Q: What chemical problem does this site pose for a nanobody?

A: The target, a Fis family transcriptional regulator from Microbacteriaceae, mixes greasy side chains with arginines and aspartates, so a binder must cover nonpolar surface while accommodating both charges. All structures and binding outcomes here are computed, not measured.

Q: These are the sequences, numbered consecutively along each chain rather than by an antibody scheme.

Target: MRWDNLFDDLEGQWETARLAEERDQRAEEERVRVARTVVRDRLRALTASDQGRPLRLSLSDGTWVDIRAKVLGRDCLSGDLVVPGEASASREERACILPLASVHALAMDRDQIRTSLQPLSELPPERGIVDRIGLPFVLRDLCRRRARVELRLAGSVVGGTLDRVARDHVDVAVHEAGTPRRESAVLGYRLVPLVGIVLVRV

Starting nanobody: QVQLQESGGGLVQAGGSLRLSCAASAATSNILIWGWYRQAPGKERAAAAAADFDGNTFAADSVKGRFTISRDNAKNTVYLQMNSLKPEDTAVYYCAAVGRNALYKQYWGQGTQVTVSS

Backbone model:
Amino acid sequence: MRWDNLFDDLEGQWETARLAEERDQRAEEERVRVARTVVRDRLRALTASDQGRPLRLSLSDGTWVDIRAKVLGRDCLSGDLVVPGEASASREERACILPLASVHALAMDRDQIRTSLQPLSELPPERGIVDRIGLPFVLRDLCRRRARVELRLAGSVVGGTLDRVARDHVDVAVHEAGTPRRESAVLGYRLVPLVGIVLVRV
Amino acid sequence: QVQLQESGGGLVQAGGSLRLSCAASAATSNILIWGWYRQAPGKERAAAAAADFDGNTFAADSVKGRFTISRDNAKNTVYLQMNSLKPEDTAVYYCAAVGRNALYKQYWGQGTQVTVSS
Repeated sequence: MRWDNLFDDLEGQWETARLAEERDQRAEEERVRVARTVVRDRLRALTASDQGRPLRLSLSDGTWVDIRAKVLGRDCLSGDLVVPGEASASREERACILPLASVHALAMDRDQIRTSLQPLSELPPERGIVDRIGLPFVLRDLCRRRARVELRLAGSVVGGTLDRVARDHVDVAVHEAGTPRRESAVLGYRLVPLVGIVLVRV
Repeated sequence: QVQLQESGGGLVQAGGSLRLSCAASAATSNILIWGWYRQAPGKERAAAAAADFDGNTFAADSVKGRFTISRDNAKNTVYLQMNSLKPEDTAVYYCAAVGRNALYKQYWGQGTQVTVSS
């Protein structure tokens, strides 16, 4: 009888069982990690790892948009809105700010799912300063420089200059694109609550 | 394009104070957030303090109460006043700015060394 072969077989079986147990423990640890993941973590992973691939998002007004994300702030995402039939639109003409609260769904393929689930420890560290950019900060910037914006709301679009940015709303002087905000060019005024803003086009 | 230049780094004894300066090139009306990051040996770069155009400020818990950020828009300069310095504050300090151009892109300076001796 060949006892040395028997012991070699037993040693191999023990090592296989040990490796299987370690695999099972890693799988359980991964399930716990994923269970604690929030949506912002998944967007952060996609924005950091995805090289220009648009995010396909369902918004609170029932529409879908494609956004090439550039900067993820505290509660909003800045990037380029991708419109049908425009492969290389000017970044300034398609710039948008998306409040994360207006996102109802993110459509992903299998590669994006995998990317979005990467552990945060494997991503570049959050940069702190940019991560504190919120919607009110962006609106105050647009107001201070007198930029004309389009605010997409549920069921309507308000285009004009921000006259004031308050704690929970903005005042818009409505005027046409290409016309400066002059008193004679103002078509009306709107008070717009921040929570009602689906998308900001700049 | 924003270019940032730090100055004011150096060697200081624990408990001492140091003031860092960061001057920006042209187009300061396009700088919305000014801040300081630091990178200690063997560590990742982390935000230390920042201020926005409205005067709101941020400071990391490790430096809160000891570091004060301020800015002089006429000189296109931001300052970091560092008081009650500890050896743990030893790092390369980087000036950073967030500009409205390129949809809030962040720009970096070259860094200045701060060394706090025991």

Each round mutates the baseline, the best nanobody so far. Is a gain, loss or no change predicted from Asp52→Tyr/Phe53→Ile/Leu103→Gln/Tyr104→Arg?

A: A large loss, so the baseline stays. In CDR2, Asp52 and Phe53 originally rest against target Phe137. In CDR3, Leu103 covers the target strands, and Tyr104 hydrogen-bonds to target Asp141. The mutant cannot be placed reliably, and no single mutation can be blamed.

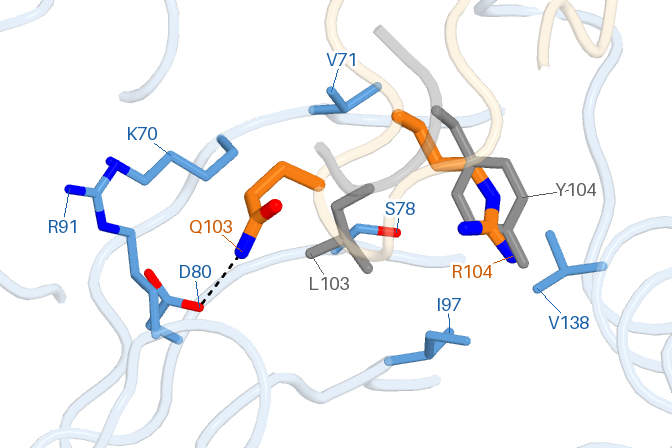
Tyr104→Arg/Leu103→Gln near target Ser78, Asp80 and Val138, with old side chains gray, new ones orange and target residues blue. In every panel, a dashed line is a polar contact in that particular model; some don't hold up in repeat predictions, and the text doesn't count them.

Q: How is Leu32→Gln/Leu103→Tyr expected to fare against the baseline?

A: Worse, and it is dropped. Leu32 in CDR1 lies against target Phe137 and Asp141, and Leu103 against target Ser78, Gly79 and Ala95. Replacing both leucines with more polar residues may spoil that packing, but the mutant's position is too uncertain to tell.

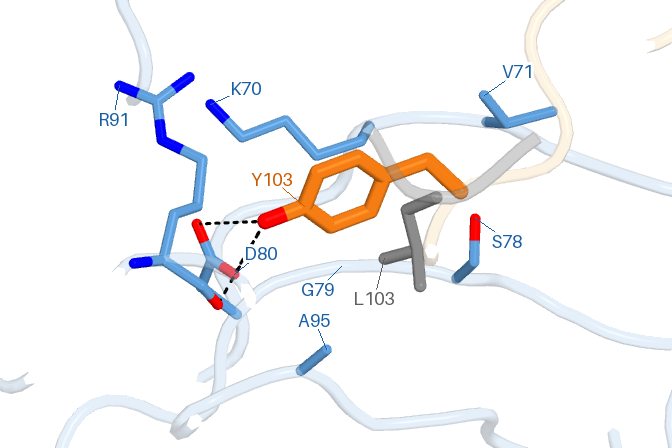
Leu103→Tyr beside target Ser78, Gly79 and Ala95.

Q: Does Leu32→Met/Phe53→Asn/Asp54→Gln/Leu103→Asn weaken predicted binding?

A: No, it looks unaffected, and the baseline stands. Met32 keeps leucine's contacts. Phe53's broad packing goes, as do Asp54's salt bridges to target Arg140 and Arg144. However, Asn53, Gln54 and Asn103 hydrogen-bond to target Arg144, Phe137 and Gly79 respectively, each bond involving backbone, which may compensate.

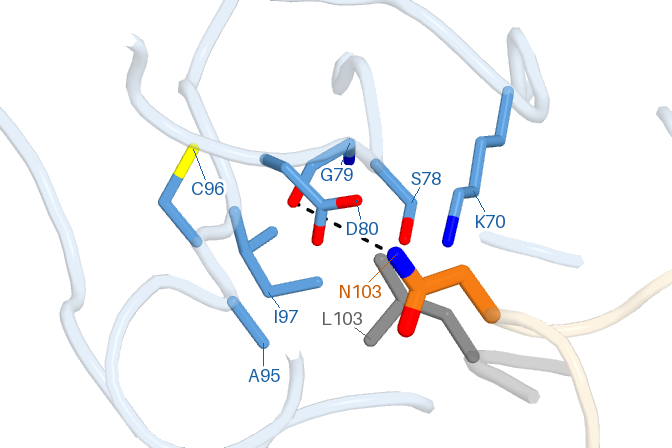
Leu103→Asn near target Lys70, Gly79 and Ala95.

Q: Predicted gain, loss or no change from Lys105→Arg?

A: A gain, and Arg105 joins the baseline. This CDR3 lysine has no lasting target contact, and arginine only grazes target Val71. The nanobody's Arg100 also settles against target Asp141, but such small changes do not clearly explain the improvement.

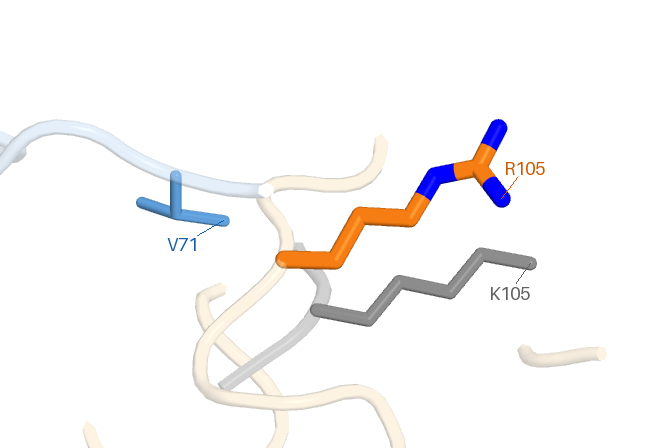
Lys105→Arg near target Val71.

Q: How does Phe58→Met/Ala96→Leu compare in the predictions?

A: Far worse, so it is discarded. Phe58 in CDR2 and Ala96 at the base of CDR3 brush target Arg132 and Ile129 respectively, and neither replacement holds a contact. The nanobody's Leu103 and Tyr104 lose hydrogen bonds to target Ser78 and Asp141, suggesting that CDR3 shifts.

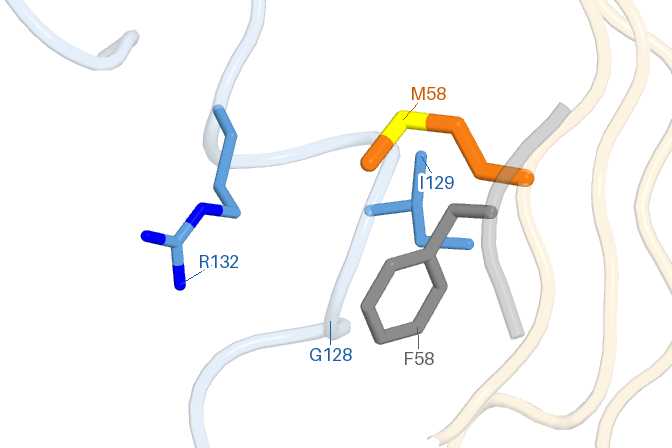
Phe58→Met near target Ile129 and Arg132.

Q: Is Ala50→Gly/Leu103→Pro expected to weaken binding?

A: No, to strengthen it, and both mutations carry forward. Position 50 in CDR2 gives up target Ile129, which the nanobody's Phe58 picks up. Pro103 keeps leucine's contacts with target Lys70, Gly79 and Ala95 and adds Asp80, although the hydrogen bonds from positions 103 and 104 go. Proline may stiffen CDR3 usefully, but its share is not isolated.

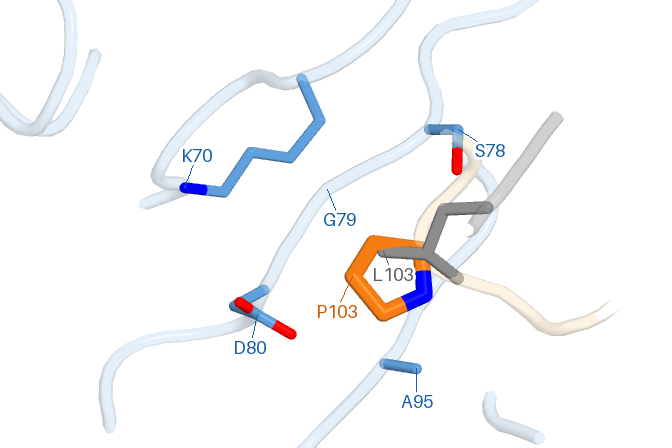
Leu103→Pro against target Lys70, Gly79, Asp80 and Ala95.

Q: What is the forecast for Asp54→Arg/Val98→Ile/Arg100→Lys/Pro103→Thr: gain, loss or no change?

A: A large loss, and none is kept. In the baseline, Asp54 pairs with target Arg140 and Arg144, Arg100 pairs with target Asp141, Val98 meets target Ile129 and Ile133, and Pro103 covers the strands. Putting arginine beside arginines could cause repulsion, but no dependable complex emerges to check this.

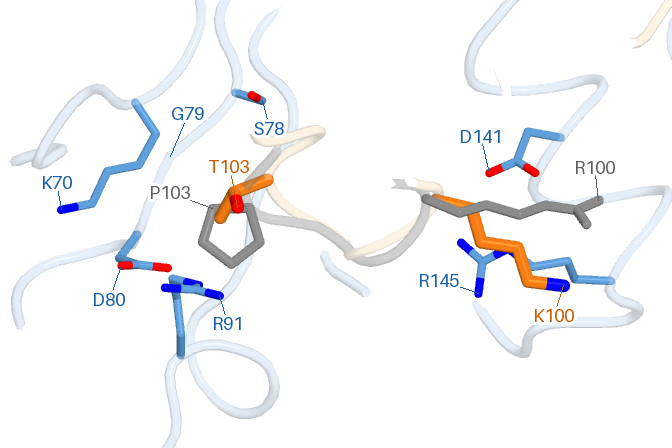
Pro103→Thr/Arg100→Lys near target Gly79, Asp80, Asp141 and Arg145.

Q: How should Thr28→Ser/Asp54→Glu/Phe58→Trp/Ala102→Thr fare?

A: Better, by prediction, and this becomes the baseline. Glu54 keeps the salt bridge to target Arg140 but not Arg144. Trp58 stays on target Arg132 and leaves Ile129. Thr102 rests on target Ala95, which alanine only skims, and position 28 remains out of contact. The nanobody's Tyr104 regains its hydrogen bond to target Asp141. The credit cannot be divided.

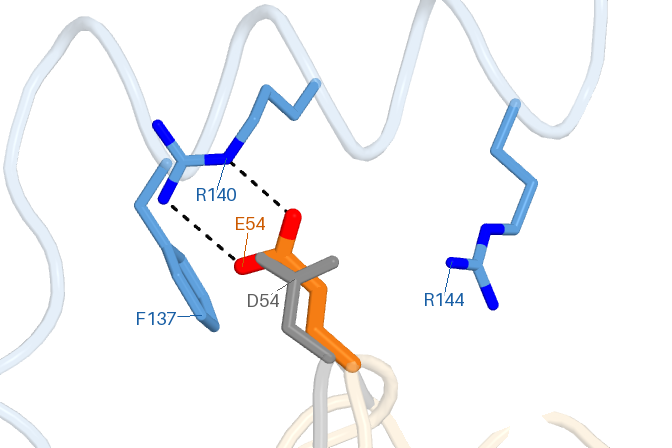
Asp54→Glu near target Arg140 and Arg144.

Q: Does Ile33→Tyr weaken modelled binding?

A: Yes, greatly, so Ile33 stays. This CDR1 residue sits against target Ile129 and Ile133. Tyrosine keeps both, reaches Phe137 and Arg132, and hydrogen-bonds to the latter's backbone. Yet the nanobody's Thr102 and Pro103 lose target Ala95 and Ser78, so the bulkier ring may lever CDR3 out of place.

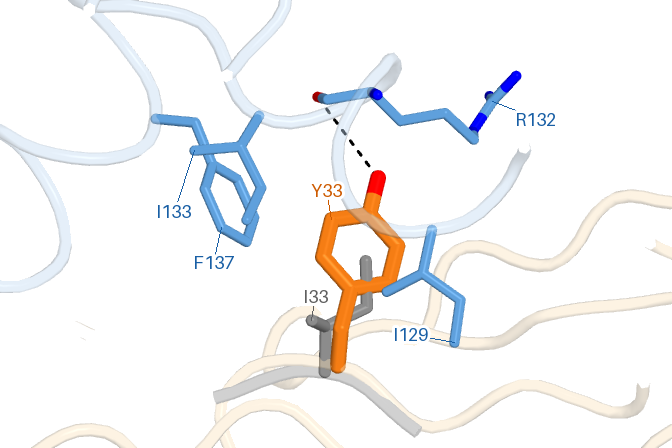
Ile33→Tyr among target Ile129, Arg132, Ile133 and Phe137.

Q: Would Glu54→Met/Arg100→Asp bring a computed gain, loss or no change?

A: A loss, leaving the baseline intact. Met54 trades the salt bridge with target Arg140 for packing on Phe137. Asp100 gains a bridge to target Arg144 but faces Asp141, arginine's former partner, with the same charge. That repulsion plausibly contributes.

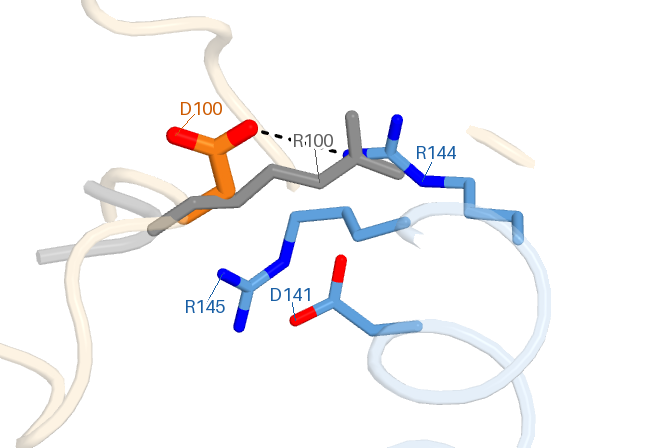
Arg100→Asp near target Asp141, Arg144 and Arg145.

Q: How is Pro103→Tyr predicted to fare?

A: Worse, so proline remains. Tyrosine covers the same target strand residues and adds hydrogen bonds to Ser78 and Asp80. Meanwhile the nanobody's Asp52, Phe53 and Tyr104 lose target Phe137, Arg140 and Val71 respectively. The large ring may fit locally at the expense of the wider interface.

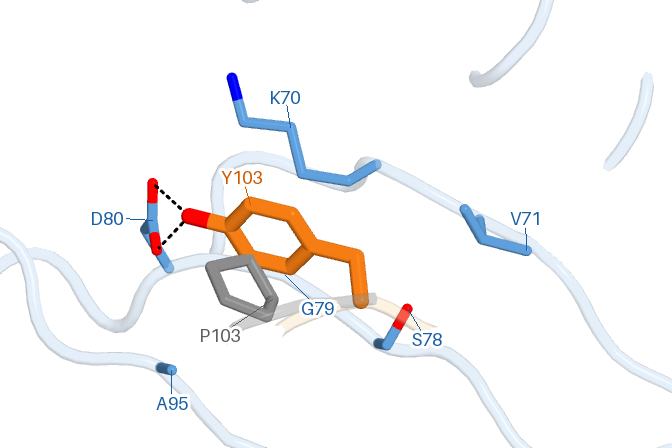
Pro103→Tyr beside target Lys70, Ser78, Gly79 and Asp80.

Q: Does Val98→Phe weaken the predicted interaction?

A: No, it looks about equal, and valine is retained. Phenylalanine keeps target Ile133 and exchanges Ile129 for Val71 and Phe137. The nanobody's Thr102 and Pro103 each lose a packing contact while Tyr104 gains some, so the changes seem to cancel.

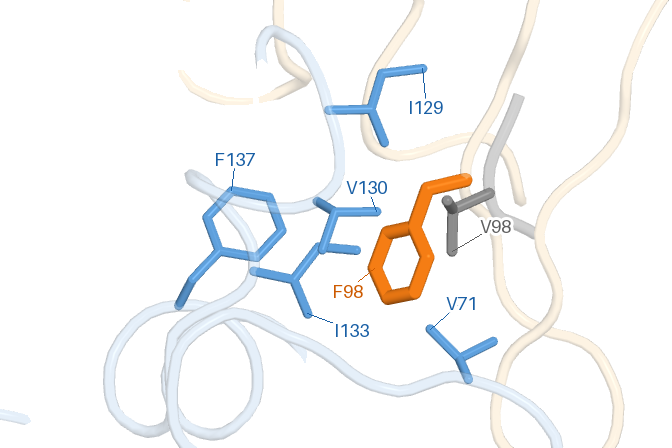
Val98→Phe among target Val71, Ile129, Ile133 and Phe137.

Q: Is the prediction for Gln106→Phe a gain, loss or no change?

A: Essentially no change, and glutamine stays. At this end of CDR3, phenylalanine turns glancing contacts with target Ile129 and Val130 into real packing, and framework Tyr37 gains a hydrogen bond to the backbone of target Glu126. Why this brings no benefit is unclear.

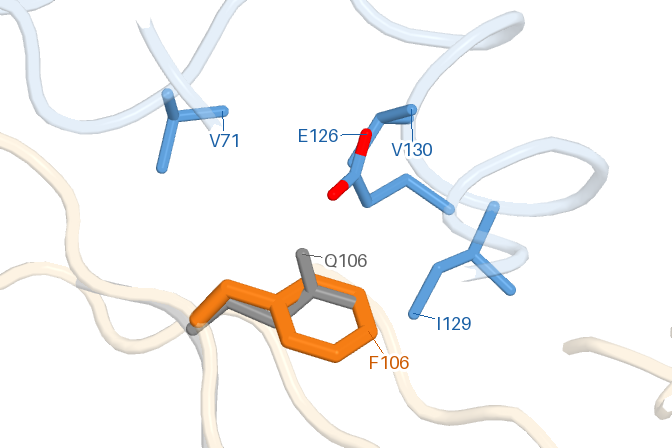
Gln106→Phe near target Ile129 and Val130.

Q: How do the predictions rate Asp52→Gly/Pro103→Asp against the baseline?

A: Far worse, and both are rejected. Glycine removes the side chain that meets target Phe137, while aspartate puts negative charge where proline touches target Asp80. Either could hurt, but the modelled arrangement is too unreliable to say.

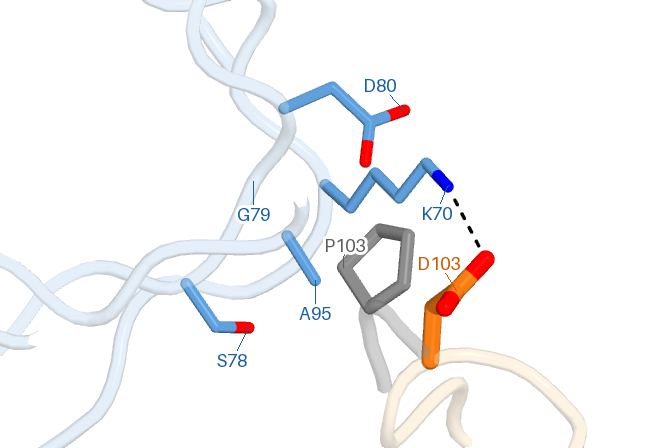
Pro103→Asp near target Lys70, Gly79 and Asp80.

Q: Should Leu32→Val/Ala97→Tyr weaken binding?

A: Yes, a loss is predicted, and the baseline holds. The shorter Val32 keeps target Phe137 but no longer reaches Asp141. In CDR3, Tyr97 loses alanine's faint contact with target Ile129, and Arg105 leaves target Lys70. Either mutation could be responsible.

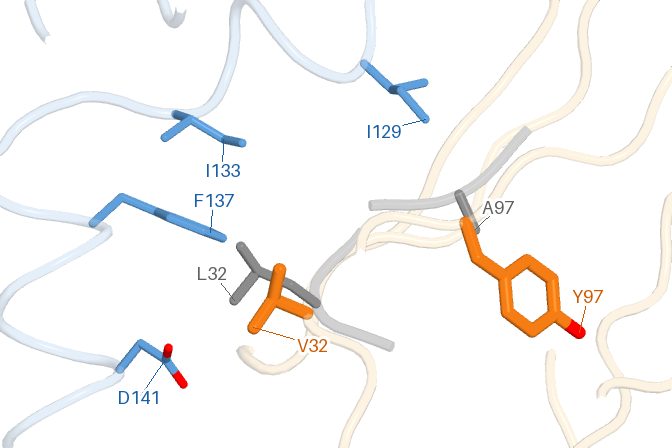
Leu32→Val/Ala97→Tyr near target Ile129, Phe137 and Asp141.

Q: Which design comes out best?

A: The one carrying Thr28→Ser/Ala50→Gly/Asp54→Glu/Phe58→Trp/Ala102→Thr/Leu103→Pro/Lys105→Arg. It is predicted to bind far better than the start, with a confidently modelled interface.

Final nanobody: QVQLQESGGGLVQAGGSLRLSCAASAASSNILIWGWYRQAPGKERAAAAGADFEGNTWAADSVKGRFTISRDNAKNTVYLQMNSLKPEDTAVYYCAAVGRNTPYRQYWGQGTQVTVSS

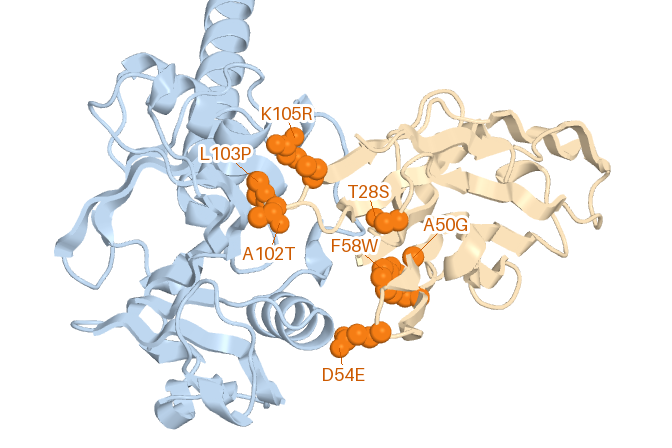
The final complex, with the target pale blue, the nanobody pale orange and side chains that differ from the start as orange spheres.

Q: What does this target want from a binder?

A: The predictions favor aliphatic side chains at nanobody positions 32 and 33, against target Ile129, Ile133 and Phe137, with valine or phenylalanine at 98 and framework Tyr37 bonding to the neighboring target loop. On the charged helix, the best design places Phe53 across Phe137 and the arginines, an acid at 54 by Arg140, and Arg100 and Tyr104 by Asp141, although neutral amides at 53 and 54 are tolerated in one combination. Compact Pro103 suits the target strands, and arginine outperforms lysine at 105.

The predictions disfavor tyrosine at 33 or 103, despite the added hydrogen bonds. Less certainly, since those mutations come in groups, they argue against a positive charge at 54 or a negative one at 100 or 103.